Reading replacements in a minibinder against a DUF4360 protein

The target is a DUF4360 domain-containing protein from Agaricineae.

Target sequence: MAFIASLWLALSFSFYALTVGAQDFAIDAYIISGTGCAPGSVTTNVSDDSKNIAVYYNSFTANAGPSYSVDDNRKNCQLTLSVKTPAGYQFAFDKFSHDGSYSIGSGVKASFKTTYYFQSSLDEAAGSGTSVGPARLDGTFASSFSPVIWSPCGRSSLVGINTALRVDNSANTAASGSFTLRTTPSTSFVWRKC

Starting binder: MKYETIIDVDELSTDFPDFPSAIVKVTNDDGYDIYVLAEADLDKDGKIINKDVNAIVPDPDDPDKLNLGLIVIKAEIVDGEAISITITV

A model of the two together, with the target as the first chain:
Amino acid sequence: MAFIASLWLALSFSFYALTVGAQDFAIDAYIISGTGCAPGSVTTNVSDDSKNIAVYYNSFTANAGPSYSVDDNRKNCQLTLSVKTPAGYQFAFDKFSHDGSYSIGSGVKASFKTTYYFQSSLDEAAGSGTSVGPARLDGTFASSFSPVIWSPCGRSSLVGINTALRVDNSANTAASGSFTLRTTPSTSFVWRKC
Amino acid sequence: MKYETIIDVDELSTDFPDFPSAIVKVTNDDGYDIYVLAEADLDKDGKIINKDVNAIVPDPDDPDKLNLGLIVIKAEIVDGEAISITITV
Repeated sequence: MAFIASLWLALSFSFYALTVGAQDFAIDAYIISGTGCAPGSVTTNVSDDSKNIAVYYNSFTANAGPSYSVDDNRKNCQLTLSVKTPAGYQFAFDKFSHDGSYSIGSGVKASFKTTYYFQSSLDEAAGSGTSVGPARLDGTFASSFSPVIWSPCGRSSLVGINTALRVDNSANTAASGSFTLRTTPSTSFVWRKC
Repeated sequence: MKYETIIDVDELSTDFPDFPSAIVKVTNDDGYDIYVLAEADLDKDGKIINKDVNAIVPDPDDPDKLNLGLIVIKAEIVDGEAISITITV
């Protein structure tokens, strides 16, 4: 009985270890830009091991309504990472998540899209979501990428990660809506040998 | 130094109709290519509006080094309609 339990635990550890790829990678630089990310409106935290970045937004909000202009209807924030990539490895992202909220009136549409791309290639990966009011949600907004795109093999690379928000009241111009993203705490590098 | 390209508005992908966009190659005078996301802003009538955003560009001598730049997206208007967009980095 004890021997069977030990075998199950050993098998579990083996599967977990296969999901961890390039150990020597690092985020060695980053820049944040966009109409939703004015200088001074964003706080960033790079982990001590340089393998994760968290972004906290103070004012990443799109709005629509009778008192809002067209410039308020669309906002974006792009995170550009310089990633030091070990020889023989390449990375992708399989998803991004953001915490945020929307509150939208009848017929108002709230939309988001996250795109990532390497500054060496025409390829892109994107995911999006859309809701039509009346609706309210405070929670997690996820983009999944299928297929993923891969960084250049064994080269340090610049990856752009752009998140765009839109609120559209064209179906009911008397109605209002707001869509805010607060954080991007969930980013996972997926590694493979090349 | 200035990276500039022009695309037809019909080249913007509408796979995500709320966010028309394209990845665009921009070549500098030194022969370096960079790829940038051009995502067009639309007004309530679906017409392209001009948009300036801060951008990140690689150093022309070291593609792993980041420099701060500006993406300028301008529409060419013919007879009151946008027909192309110019992306400057």

Every structure and outcome here comes from computational prediction, with no assay behind it.

1. The first candidate combines F16→L, A40→K and L66→F. Binder F16 rests on target K113 and A126 to S128, A40 grazes target R74, and L66 lies against target A29, I31, S82 and L158. Does it lose affinity? Prediction: Yes, heavily, and the starting design remains the running best. No reliable bound structure emerges, so the blame cannot be divided.

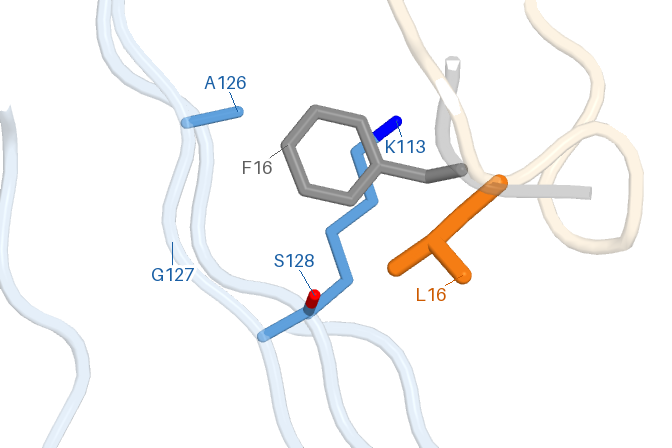
F16→L beside target K113, A126, G127 and S128, with the old side chain gray, the new one orange and target residues blue. Dashes in these pictures mark polar contacts in a single prediction; the discussion ignores those that don't recur across predictions.

2. I56→V trims a strand residue that touches target I31 and T80. Good idea or bad for binding? Prediction: Good; affinity rises, and this becomes the running best. Valine keeps both contacts, while binder E39 and D41 gain salt bridges to target R74. The smaller side chain may let the binder settle differently.

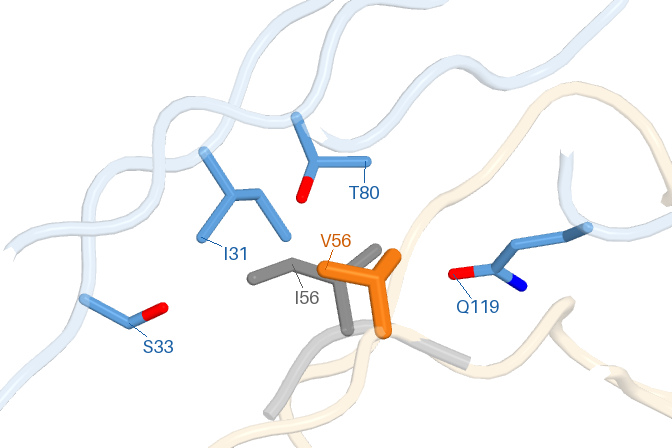
I56→V with target I31, S33, T80 and Q119.

3. I34→F, L37→P and N67→H come together. Binder L37 sits on target T115, Y117 and N162, while I34 and N67 only brush target Q119 and I31, respectively. How would binding shift? Prediction: It would weaken sharply, so the running best stands. The complex is uncertain. Proline is a plausible culprit, since it lacks the backbone NH used in strand pairing, but it is not tested alone.

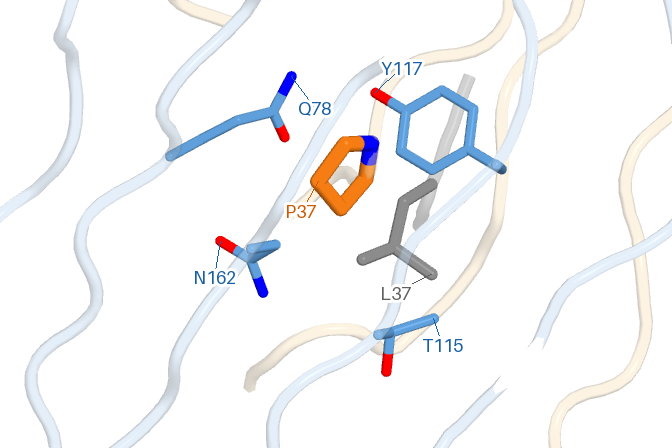
L37→P with target Q78, T115, Y117 and N162.

4. This candidate carries A22→I, L66→E and L68→I. Binder L66 lies on target A29 to I31 and L158; A22 skims target E124, and L68 skims target I31 and S33. Is the binder's hold reduced? Prediction: Yes, and none is kept. The binder shifts, I22 and E66 find no stable partner, and I68 takes over target A29 and L158. Glutamate probably suits this largely nonpolar patch poorly.

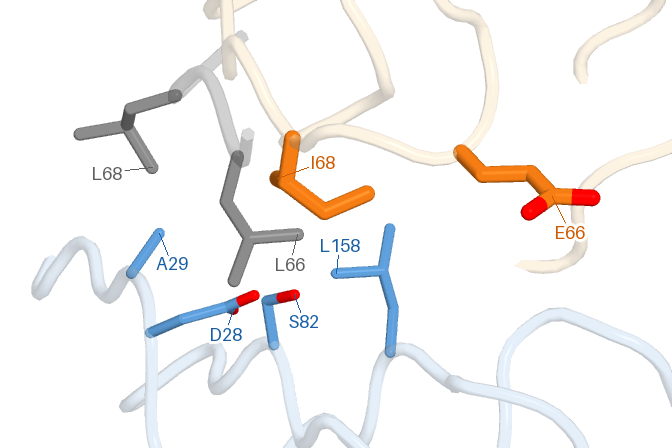
L66→E and L68→I with target D28, A29, S82 and L158.

5. F19→W enlarges a loop residue that nestles among target S111 to K113 and A164 to R166. What is the binding outcome? Prediction: Severely impaired binding, so F19 stays. Tryptophan reaches target R74 but leaves F112 and K113, and binder D18 loses its bonds to target K109 and S111. The larger ring seems to dislodge the loop.

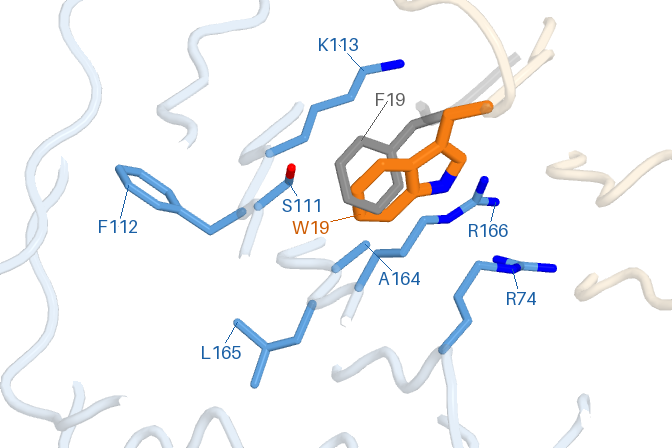
F19→W with target R74, S111 to K113 and A164 to R166.

6. V36→D alters a strand residue at the fringe of target Y117. Does the variant lose affinity? Prediction: Yes, a great deal, and it is dropped. No dependable complex is modelled. So slight a contact cannot explain this; aspartate, a poor strand former, may disturb the binder's own fold.

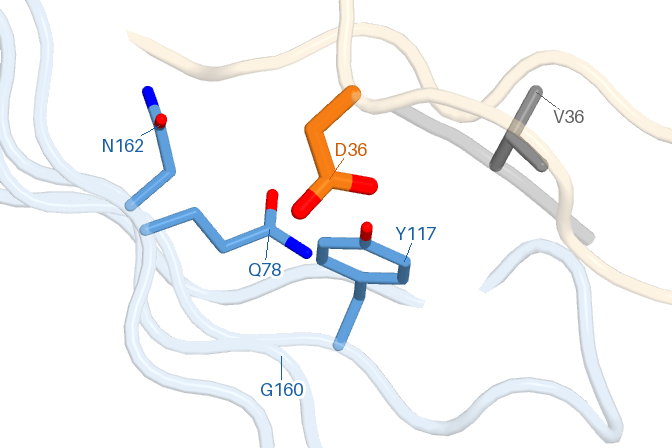
V36→D with target Q78, Y117, G160 and N162.

7. F19→V shrinks the residue seated between target S111 to K113 and A164 to R166. Good idea or bad? Prediction: Bad; binding drops steeply, and F19 is retained. The binder has no convincing placement. With both larger and smaller side chains faring badly, the site appears to fit phenylalanine closely.

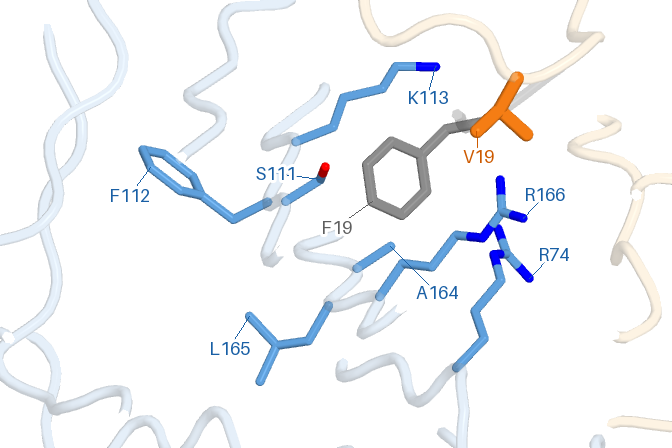
F19→V with target S111 to K113 and A164 to R166.

8. F16→L is joined by K25→M and N54→K. Binder F16 covers target K113 and A126 to S128; K25 is just within reach of target L122, and N54 of target S33 and G34. How would binding shift? Prediction: It would weaken greatly, leaving the running best unchanged. The bound arrangement is unresolved. Both candidates containing F16→L fare badly, which suggests the ring matters without proving it.

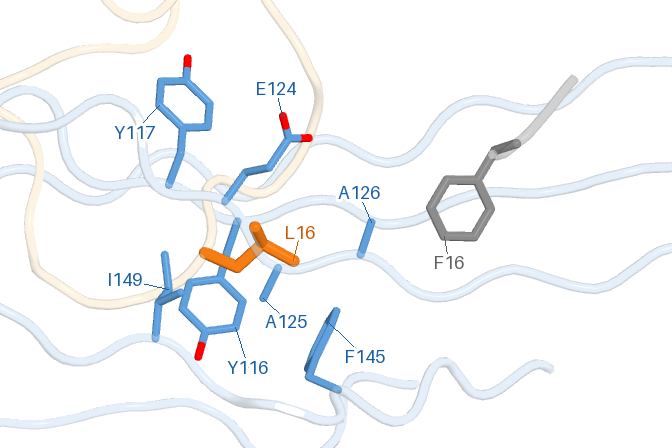
F16→L with target Y116, Y117 and E124 to A126.

9. D18→E comes with A40→W and K44→R. Binder D18 forms salt bridges with target K109 and R166 and a hydrogen bond with target S111; A40 and K44 lightly touch target R74 and S170, respectively. Is the hold reduced? Prediction: No, it is about the same, and the running best stays. E18 keeps the K109 bridge, W40 remains marginal, and R44 meets target V70. Preserving the negative charge probably makes the longer side chain tolerable.

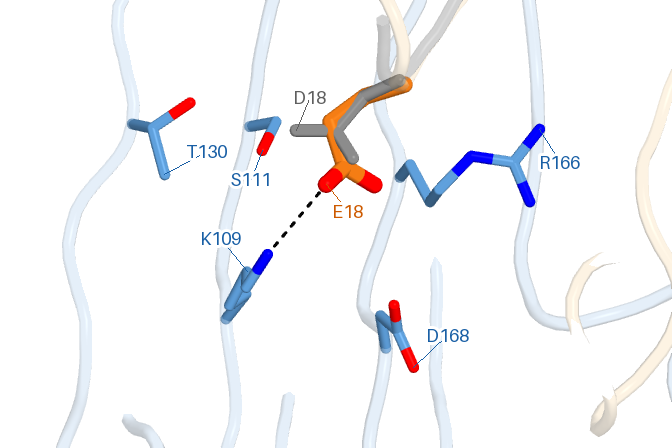
D18→E with target K109, S111, T130, R166 and D168.

10. D18→K reverses the charge that pairs with target K109 and R166. What is the binding outcome? Prediction: Greatly impaired binding, so D18 stays. Lysine only grazes target T130 and R166, and binder F16 loses much of its packing. Repulsion from the target's positive side chains likely pushes the loop away.

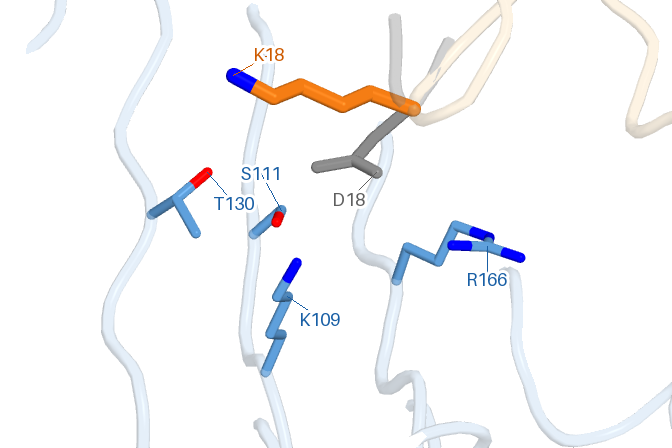
D18→K with target K109, S111, T130 and R166.

11. Here the replacements are L37→F, K65→L and L66→H. Binder L37 contacts target T115, Y117 and N162, K65 has no regular partner, and L66 covers target A29 to I31 and L158. Does the variant lose affinity? Prediction: No, it gains substantially, and all three enter the running best. F37 keeps the same partners, while L65 brushes target L158 and H66 brushes target S82. Binder D18 gains a hydrogen bond to target T130, and D41 a salt bridge to target R166. The ring at 37 may fill its site better, though no replacement is isolated.

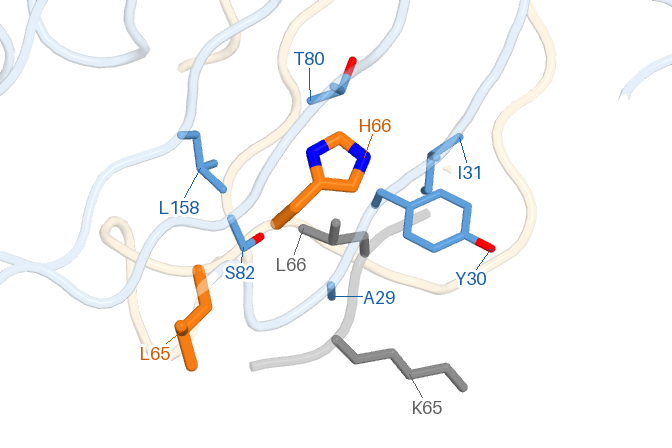
L66→H and K65→L with target A29 to I31, T80, S82 and L158.

12. D18→K is combined with F37→Y and D64→K. Binder D18 bonds with target K109, S111 and T130, F37 rests on target T115, Y117 and N162, and D64 skims target S156. Good idea or bad? Prediction: Bad; binding falls sharply, and all are discarded. The binder moves, K18 loses those bonds, and K64 has no lasting contact. Y37 keeps its packing and adds a backbone hydrogen bond with target Y117. Given its earlier effect alone, D18→K could account for the loss.

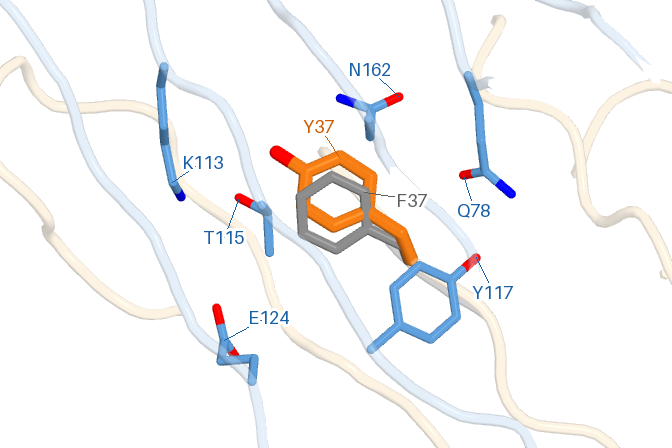
F37→Y with target K113, T115, Y117 and N162.

13. K25→H changes a strand residue at the edge of target L122. How would binding shift? Prediction: Hardly at all, and K25 is kept. Histidine is just as peripheral, and contacts gained and lost elsewhere seem to offset each other.

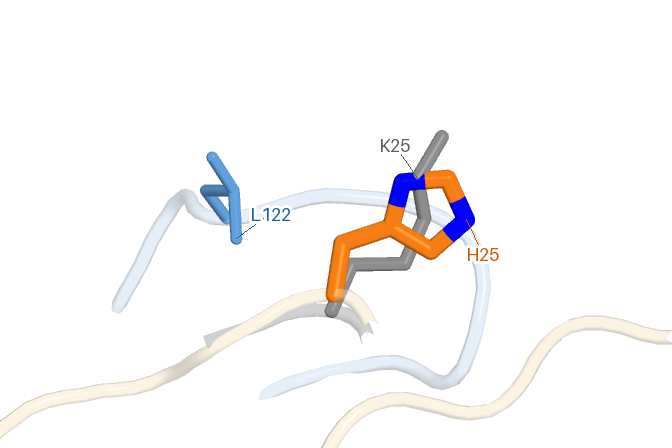
K25→H with target L122.

14. This candidate has E39→I, A40→L and L65→F. Binder E39 forms salt bridges with target R74 and K113; A40 grazes target R74, and L65 grazes target L158. Is the hold reduced? Prediction: Yes, drastically, so the running best stands. The binder repositions, L40 stays marginal, and F65 spreads over target A29 to I31 and L158. I39 cannot form either bridge, a loss that probably outweighs the added packing.

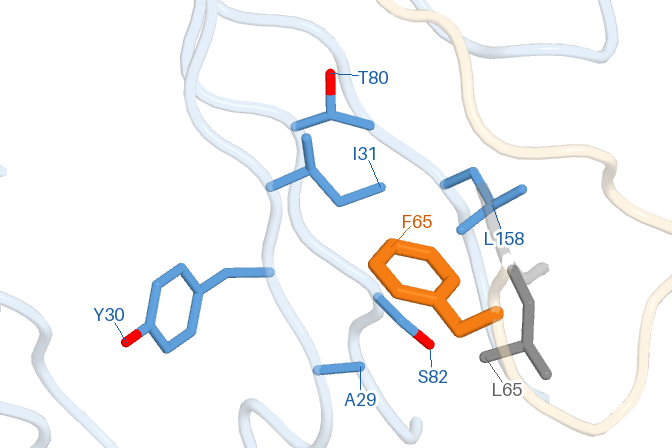
L65→F with target A29 to I31, T80, S82 and L158.

15. F37→V, E39→S and V56→L are made together. Binder F37 lies on target T115, Y117 and N162, E39 bridges target R74 and K113, and V56 now touches target Y117, Q119 and L158. What is the binding outcome? Prediction: Much poorer binding, and none is adopted. V37 loses target T115, S39 manages only a hydrogen bond to target R74, and L56 moves to target T80. Any of these changes could contribute.

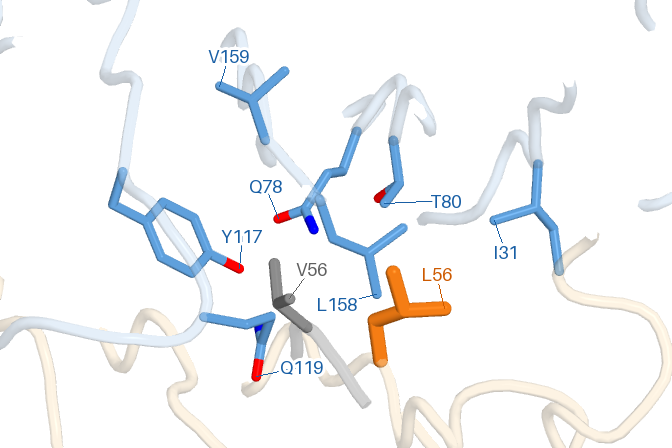
V56→L with target T80, Y117, Q119 and L158.

The best design is candidate 11, carrying L37→F, I56→V, K65→L and L66→H. Its interface is modelled with confidence, and its predicted binding is far better than the starting design's.

Final binder: MKYETIIDVDELSTDFPDFPSAIVKVTNDDGYDIYVFAEADLDKDGKIINKDVNAVVPDPDDPDLHNLGLIVIKAEIVDGEAISITITV

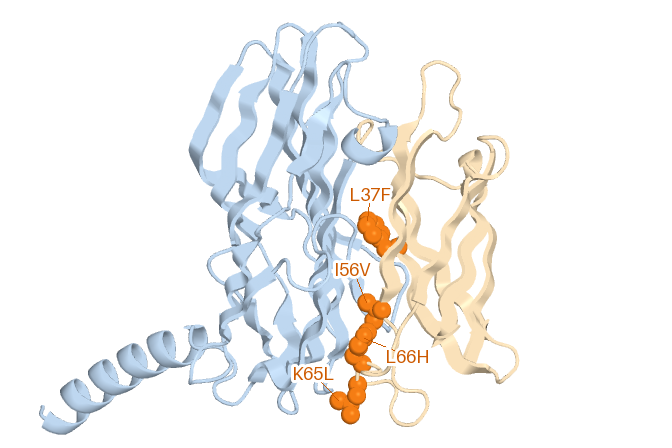
The whole final complex, with the target pale blue, the binder pale orange and side chains that differ from the start as orange spheres.

The predictions favor a binder that pairs well-fitted hydrophobic side chains with acids facing the target's basic residues. The clearest preferences are phenylalanine at binder 19, between target S111 to K113 and A164 to R166; an acid at 18, beside target K109; and valine over isoleucine at 56. Less direct evidence supports F16 over target A126 to S128, F37 on target T115, Y117 and N162, and E39 and D41 facing target R74, K113 and R166. Binder I23 and Y35 around target L122, and D52 and N54 near target N76, also contribute contacts to the final model.

The predictions argue against lysine at binder 18, tryptophan or valine at 19, and aspartate at 36. More tentatively, they discourage proline at 37, glutamate at 66 and removing the charge at 39.